Side-chain swaps in a minibinder against dTDP-4-dehydrorhamnose reductase

The target is dTDP-4-dehydrorhamnose reductase from Actinomycetota.

Target sequence: MRRSEAKPSRAAVEAPALRVLVAGAGGMLGQDLVAASARRGHEVLGLARAELDITDARAVEDLITDARPDAIVNCAAWTDVDGAEANEREAMRVNDTAAALLATAAAAHDASVLFVSSDYVFDGEKGAPYVESDLTGAISAYGRTKQAGETSVAIANPRHFIVRSSWLFGVGGGNFVETMLRVGGEQSEVIVVSDQVGTPTYTPHLAAGLAELIEGEDYGIHHMPASGSCSWFEYAQEIFDQEALECRVMAGTTEMLARPAPRPRYSVLGSERPDRIELPHWRRGLAEYLGERAGVGRGTADRGTPGRGAEEVPR

Starting binder sequence: LRIEFDDDDPDDVVDYLTDEYRVRRVRENGFNVLYALPADSDDPDDQKVLVPPAKGGDGDDDN

Structure prediction before any mutation:
């Protein structure tokens, strides 16, 4: 039995190779997106912050005019949720203003734009998975900046993809999995909050979905988390189970930890789109991460130019 | 149990007191581990270890 495509409804018309510009290519998702797009036969220009500051309107316009991309994928973001509470203007410059610059420049060159958004655009009070048609209601500065970015991108470019995902993890970024592995090897028990529910999403899985999505014309808002859901407590338990660590996870609550920014209590993403791209289950993403990390630790010399430093310091 | 912490401090290891706990916050790989000993305890076995949820949101800071 042979299958050629993960999304067979488009198999009747083969899309030509694209010129794909990846902003934020030095980060965890951006590195995986460069790799995923290249595997699909696209010409990929990955740019880290040092190579393109997306808040610089002239630099953005000049680069896009020169590169002439077919699609721009914006992996760049202010992701410090707590820091945004005291720095909302700066977070807005990145997550809204700069996103709008990219979307506007893409529109001027007949390019599509993809904006990576978050489950934190929701208030977390629905009590069921959020679908694309649900009203947003961010409860943090970070969430507000992502909501603003979604709106600005949609206004600026009719060929937009606004992709909401959740709890990203992978090689090259700050990583709850690595923290739990270290603690689980050193401690007999650990307390992890059990009253925040979402979905850990392995960035190679998301990147593959994004690379597929930009090949078509299914514009609009897409929810693209991993399948399934868990609390942070359940996530920690699964990490210990998959690695056979004997550390006991103890259930904690959000109020045990006084963070500046509120987090939604239930932010699981679902999808109502008939053209949705489903990602593997988060437990499978965890298993693949644990296998991939076995090759980590050689330092930065073995990676491509973007993202060579991500293995040493979490953000 | 309620522990306030500030993960904006640039140091990887920060020791501080609250009303109820002596706390050591250790940052590694962008995540925090909190070691909390009740302020009125001399018994190291009373220490609690907590790992907060991720600080960061979706997307990449390196951009």
């Amino acid at each position: 039995m042979r299958r050629s495509e993960a999304k067979p409804s488009r198999a009747a018309v083969e899309a030509p190779a694209l010129r794909v510009l990846v902003a934020g290519a030095g980060g965890m998702l951006g590195q995986d997106l460069v790799a995923a797009s290249a595997r699909r036969g696209h010409e990929v220009l990955g740019l880290a912050r040092a190579e393109l500051d997306i808040t610089d309107a002239r630099a953005v316009e000049d680069l896009i005019t020169d590169a002439r991309p077919d699609a721009i994928v914006n992996c760049a973001a202010w992701t410090d949720v707590d820091g945004a509470e005291a720095n909302e203007r700066e977070a807005m410059r990145v997550n809204d203003t700069a996103a709008a610059l990219l979307a506007t420049a893409a529109a001027a060159h007949d390019a599509s734009v993809l904006f990576v958004s978050s489950d934190y655009v929701f208030d977390g009070e629905k009590g069921a998975p959020y679908v694309e048609s649900d009203l947003t209601g961010a409860i943090s500065a970070y969430g507000r900046t992502k909501q603003a970015g979604e709106t600005s991108v949609a206004i600026a470019n009719p060929r937009h993809f606004i992709v909401r995902s959740s709890w990203l993890f992978g090689v090259g970024g700050g990583n709850f999995v690595e923290t739990m592995l270290r603690v689980g090897g050193e401690q007999s028990e650990v307390i992890v909050v059990s009253d925040q529910v979402g979905t850990p999403t392995y960035t190679p899985h998301l990147a593959a979905g994004l690379a597929e999505l930009i090949e078509g014309e299914d514009y609009g808002i897409h929810h693209m988390p991993a399948s399934g859901s868990c609390s942070w407590f359940e996530y920690a338990q699964e990490i210990f189970d998959q690695e056979a660590l004997e550390c006991r996870v103890m259930a904690g609550t959000t109020e045990m930890l006084a963070r500046p920014a509120p987090r939604p209590r239930y932010s699981v993403l679902g999808s109502e789109r008939p053209d949705r791209i489903e990602l593997p289950h988060w437990r499978r993403g965890l298993a693949e991460y644990l296998g991939e990390r076995a090759g980590v630790g050689r330092g930065t010399a073995d990676r491509g130019t973007p993202g060579r430093g991500a293995e040493e310091v979490p953000r | 149990l309620r522990i306030e912490f500030d993960d904006d401090d640039p140091d990887d290891v920060v020791d501080y007191l609250t009303d109820e706990y002596r706390v050591r916050r250790v940052r590694e790989n962008g995540f925090n581990v909190l070691y909390a000993l009740p302020a009125d305890s001399d018994d190291p076995d009373d220490q609690k270890v907590l790992v907060p949820p991720a600080k960061g949101g979706d997307g990449d800071d390196d951009n």

All structures and binding effects described here are inferred by computation rather than observed in experiments.

Should the binder swap K48→E be adopted, the target is predicted to be held far more weakly. In the parent, meaning the best design so far, K48 sits on the fourth strand against target I191. The mutant has no reliable bound model, so a need for lysine's length or positive charge is only an inference. The starting design remains the parent.

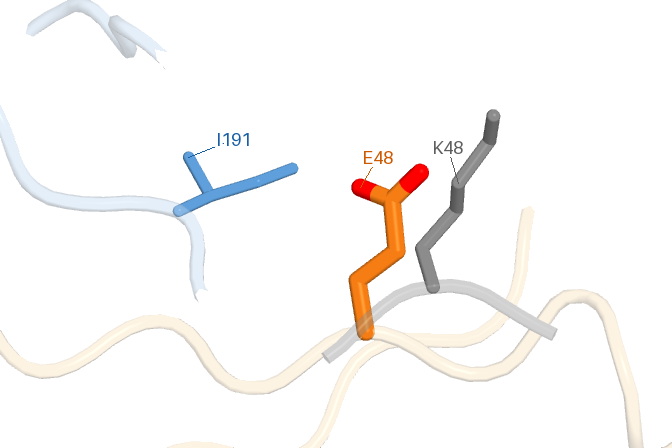
K48→E beside target I191, with the old side chain in gray, the new one in orange and the target in blue. Here and below, any dashes link polar atoms that lie close in one sampled model; the text goes by what most predictions agree on, which may be fewer bonds.

With I3→E, the binder is expected to grip the target far worse. The backbone of loop residue I3 hydrogen-bonds to those of target M256 and A258, whereas the mutant cannot be placed with confidence. Glutamate could make the same backbone bonds, which suggests that isoleucine's branched, nonpolar side chain helps to position this segment.

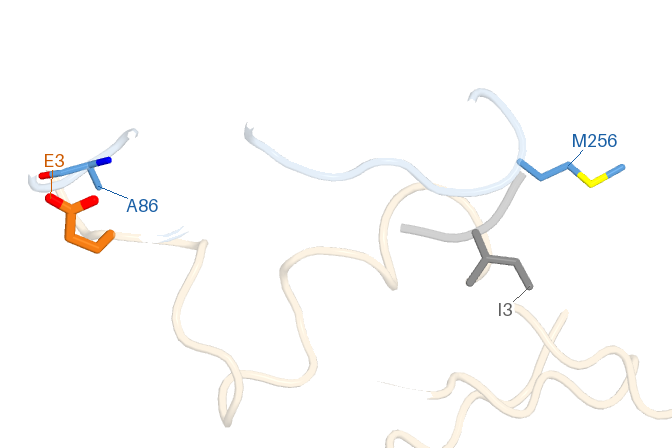
I3→E laid onto the parent's pose, with target A86 and M256.

Modelled binding after V49→R deteriorates sharply. V49, on the fourth strand, rests against target Q187 and pairs its backbone with target I191. No dependable complex emerges with arginine. Valine favors strand geometry, and a long, charged replacement may disturb the pairing.

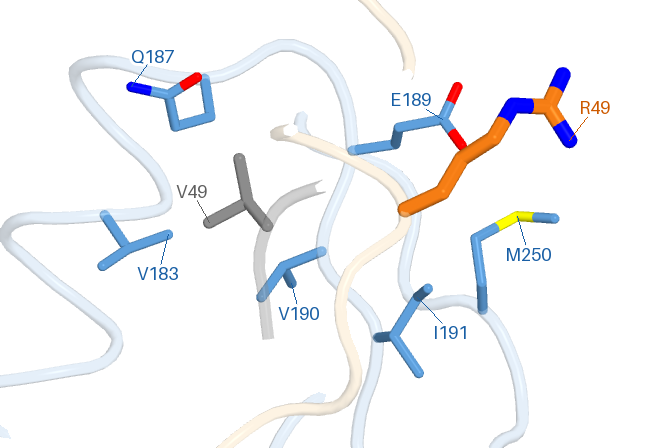
V49→R laid onto the parent's pose, with target residues including Q187, E189 and I191.

All told, the L17→E mutant is predicted to bind much more weakly. L17 lies on the first strand and has no lasting contact with the target, and the mutant's placement is uncertain. Contacts do not explain the loss, although the new charge might unsettle the binder's own fold.

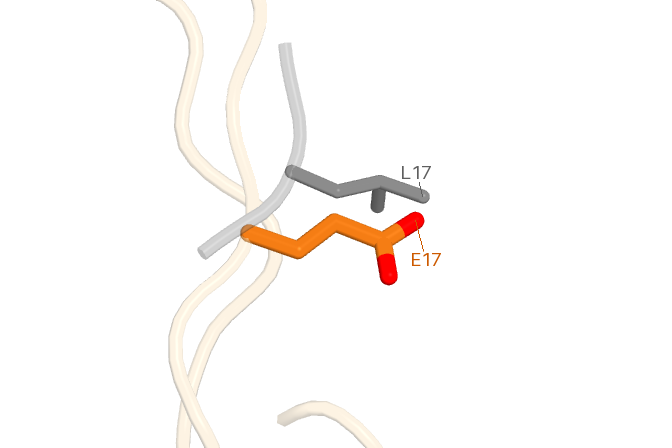
L17→E laid onto the parent's pose, with no target residue near enough to draw.

Set against the parent, the K48→W mutant is far inferior in computed binding. Lysine's contact with target I191 again gives way to an unresolved pose. Since both an acid and a bulky aromatic fare badly, the position may need a slender, flexible or positive side chain.

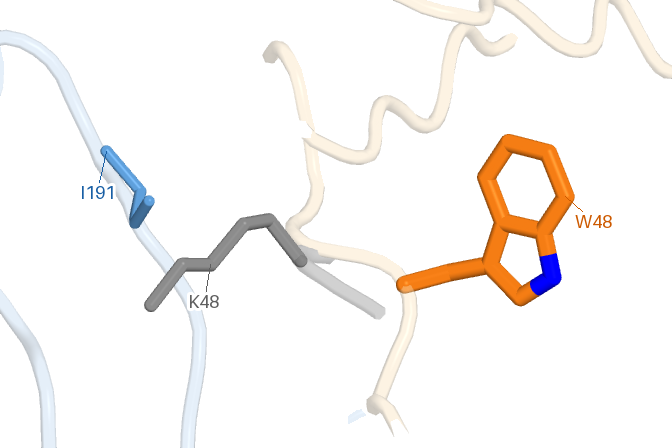
K48→W laid onto the parent's pose, with target I191.

The combined swaps R2→M, N29→Y, P52→M and D58→F have little expected effect on affinity. M2 settles against target M256 and A258, which arginine only grazed. Y29 trades a backbone bond to target N175 for packing against target G174, N175 and E312, while M52 keeps proline's contact with target L257. F58 gives up aspartate's hydrogen bonds and its closeness to the like-charged target D119, and lies against target V81, Y120, Y142 and W167.

The binder also shifts, so that its R27 gains a salt bridge to target D82 and its D7 loses one to target R259. Gains and losses may cancel, and none of these swaps is kept.

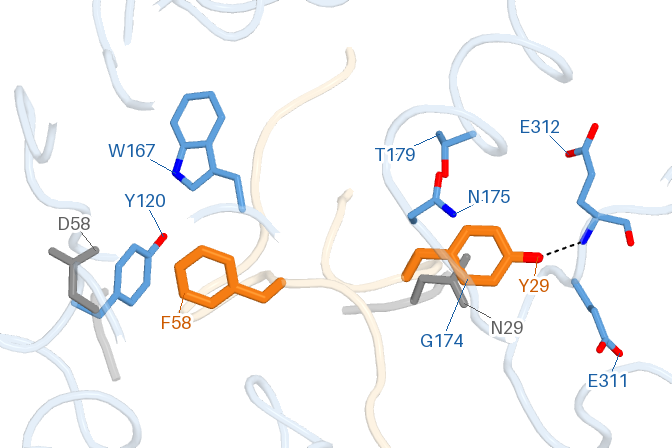
D58→F and N29→Y, with the parent laid onto the new pose, near target residues including Y120, W167, G174 and N175.

Should G30→W be adopted, the target is expected to be held about equally tightly. This loop glycine has no persistent partner, whereas tryptophan reaches target D80 and G174. However, binder N29 loses its backbone bond to target N175, and binder D60 lets go of target L29, perhaps offsetting the added surface. The parent is unchanged.

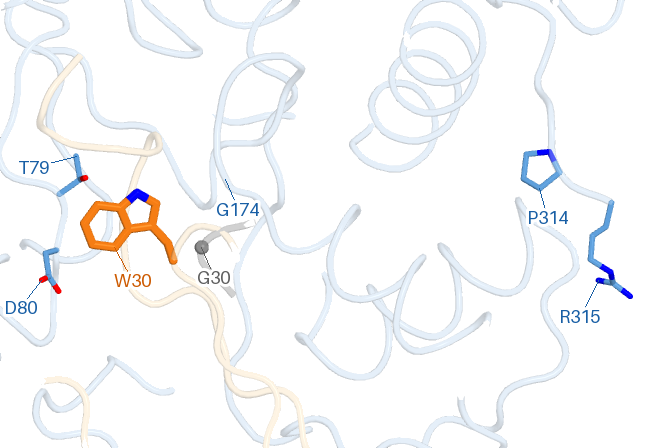
G30→W with target residues including T79, D80 and G174.

With P52→F, the binder is predicted to grip the target better. On the fourth strand, proline rests on target L257, while phenylalanine spans both L257 and target V193. The ring plausibly covers this nonpolar patch more fully than proline or the earlier methionine. Elsewhere, binder E28 gains a hydrogen bond to target T179, although binder F5 and D7 lose contacts with target R259. This mutant becomes the parent.

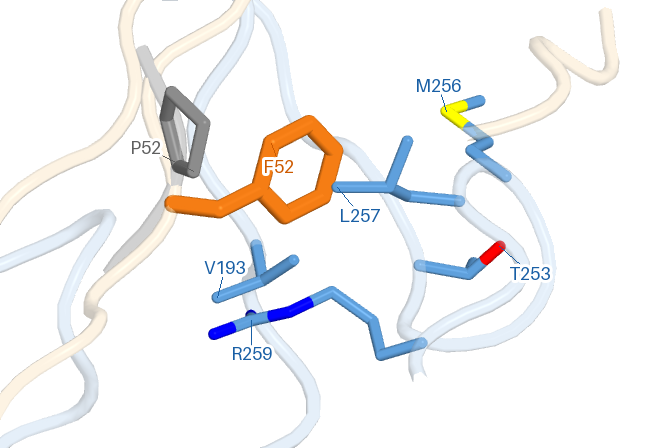
P52→F among target V193, T253, M256, L257 and R259.

Computed binding after E28→Y, V49→W, K55→Q and G59→L deteriorates greatly. In the parent, E28 on the second strand forms a salt bridge with target R182, and V49 pairs with target I191. In the C-terminal loop, K55 contacts target T79 and G174, and G59 skims target M28, T79 and L168. The mutant yields no trustworthy pose and is dropped. Position 49 also fared badly with arginine, but no single swap can be blamed here.

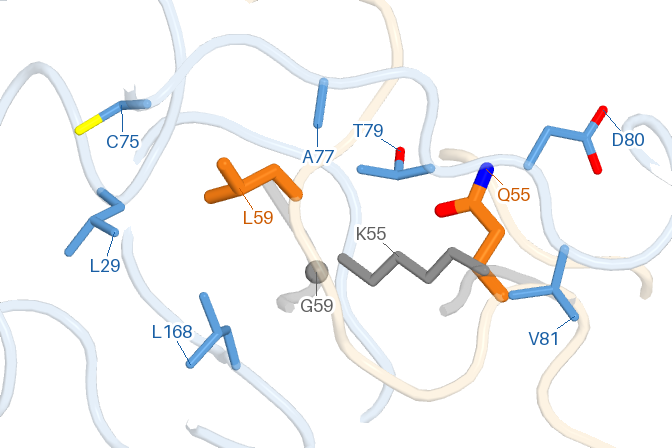
K55→Q and G59→L with target residues including T79, D80 and L168.

All told, the N32→H mutant is modelled to bind more strongly. Both asparagine and histidine at this third-strand position merely brush target D82 and R259, so local contacts do not explain the gain. Binder F52 now also touches target M256, which suggests an indirect effect. H32 is carried forward with F52.

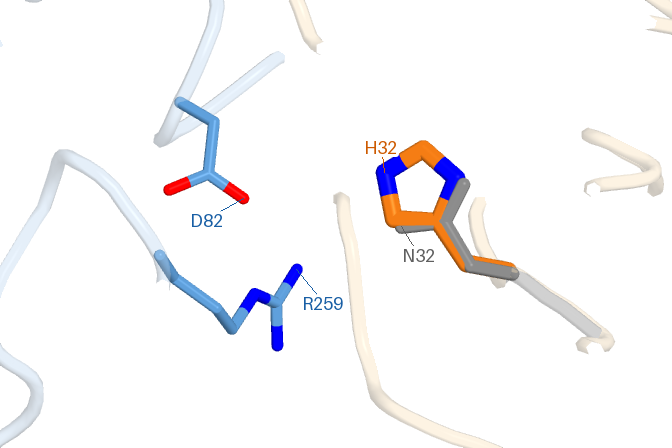
N32→H near target D82 and R259.

Set against the new parent, the R27→Q mutant is essentially indistinguishable in predicted binding. Either side chain on the second strand makes only glancing contact with target D80, so the positive charge seems to contribute little in this pose. R27 stays.

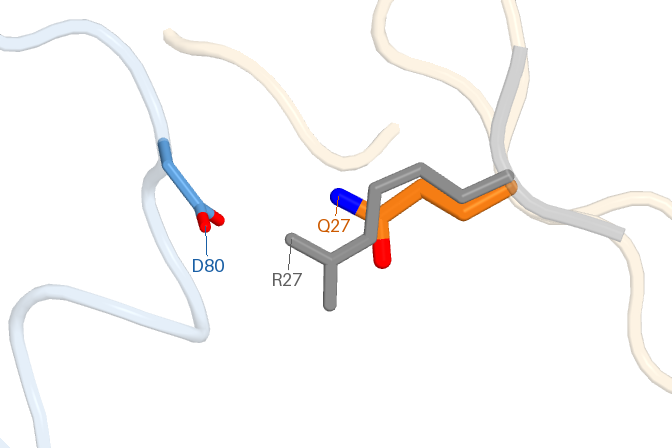
R27→Q near target D80.

The expected effect of K55→L on affinity is detrimental. Leucine preserves the loop's packing against target T79 but lacks lysine's hydrogen bond to the backbone of target G174. Binder D60 also loses touch with target G27, while binder G59 gains a bond to target T79. Lysine's polar tip appears useful, and K55 is retained.

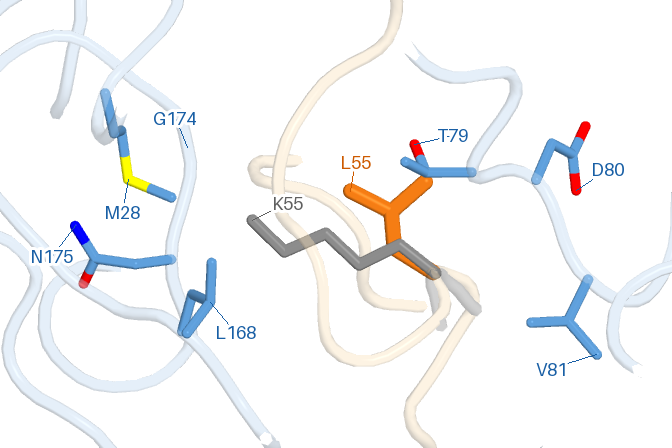
K55→L with target residues including T79, D80 and G174.

Should E28→D, N29→L, L34→Q and N63→H be adopted together, the target is predicted to be held far more weakly. D28 keeps its charge but loses target T179 and R182, probably because it is shorter. L29 lacks asparagine's hydrogen bonds to target N175 and T179. On the third strand, polar Q34 gives up leucine's contact with target L257, and the terminal H63 loses a bond to the backbone of target A77. Any of these losses could contribute, and the parent stands.

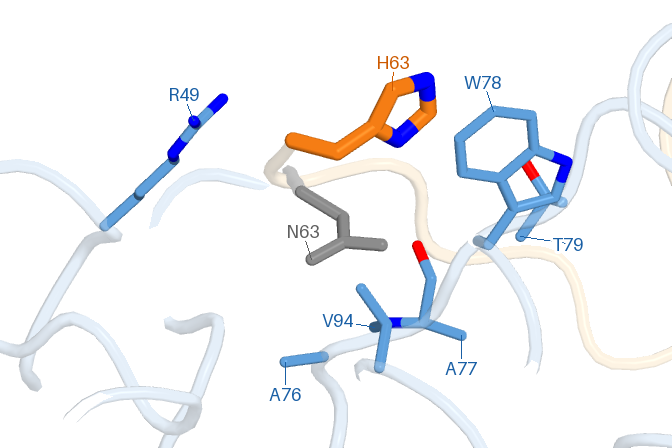
N63→H with target residues including R49, A77 and W78.

With F5→L, P44→E, G56→D and D58→N, all in loops, the binder is computed to grip the target better. L5 keeps phenylalanine's contact with target L257, exchanges target P260 for R259 and adds a backbone bond to target A258. Position 44 has no regular target partner before or after. D56 retains glycine's backbone bond to target T79, and adds hydrogen bonds to target S118 and Y142 and packing against target Y120 and Y142. N58 rests on target L168, giving up aspartate's contacts with target S118 and Y142 and a salt bridge to target K146.

In effect, the acid moves from binder position 58 to 56, where it may fit the target's hydroxyl groups better despite the nearby negative charge of target D119. No swap is tested alone, so none can take the credit, and all four enter the parent.

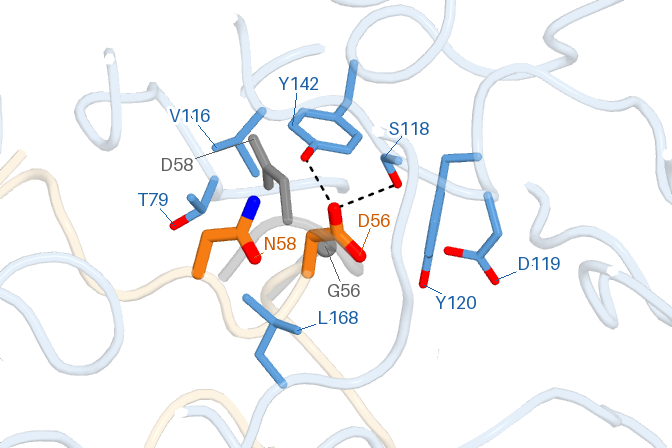
D58→N and G56→D, with the previous parent laid onto the new pose, near target residues including S118, Y120, Y142 and L168.

Predicted binding after E28→Q deteriorates. Glutamine keeps the backbone bond to target T179 and still lies against target R182, but cannot form the salt bridge. Hydrogen bonds from binder N29 to target T179 and from binder Y35 to target R182 also disappear. Together with the earlier aspartate, this suggests that the position needs both charge and reach, and E28 is kept.

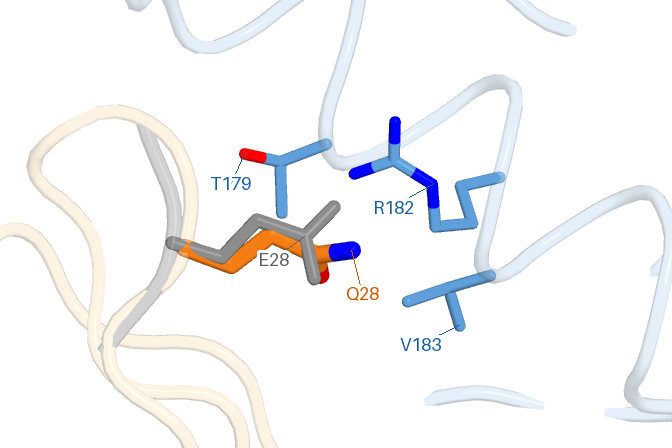
E28→Q with target T179, R182 and V183.

The best design overall carries F5→L, N32→H, P44→E, P52→F, G56→D and D58→N. It is predicted to bind far better than the starting design, with a confidently modelled interface.

Final binder sequence: LRIELDDDDPDDVVDYLTDEYRVRRVRENGFHVLYALPADSDDEDDQKVLVFPAKDGNGDDDN

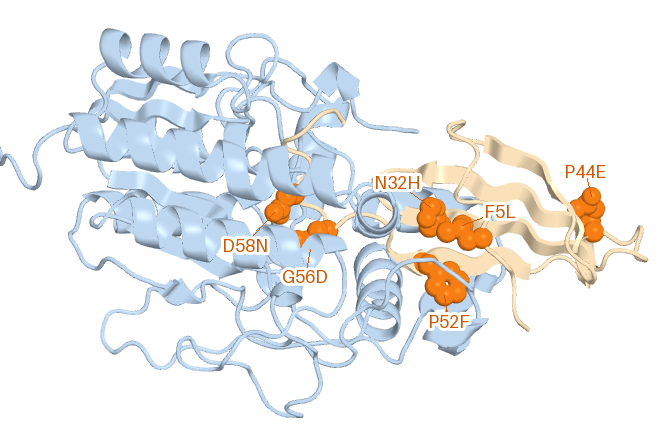
The whole final complex, with the target in pale blue, the binder in pale orange and side chains that differ from the start as orange spheres.

For this target, the predictions favor a binder strand that pairs with target I191 through V49 and V51, with lysine at 48 and an aromatic ring at 52 covering target V193, M256 and L257. Nonpolar binder residues at 3, 5 and 34 also gather around target L257. Histidine is preferred to asparagine at 32, for unclear reasons.

At the polar sites, they favor glutamate at binder position 28, facing target R182, and lysine over leucine at 55. Asparagine at 29 and 58 and aspartate at 56 also belong to the favored interface, although, like the leucines at 5 and 34, they are tested only in combination. The predictions argue against acids at 3, 17 or 48, tryptophan at 48, arginine and possibly other large side chains at 49, and loss of the negative charge at 28.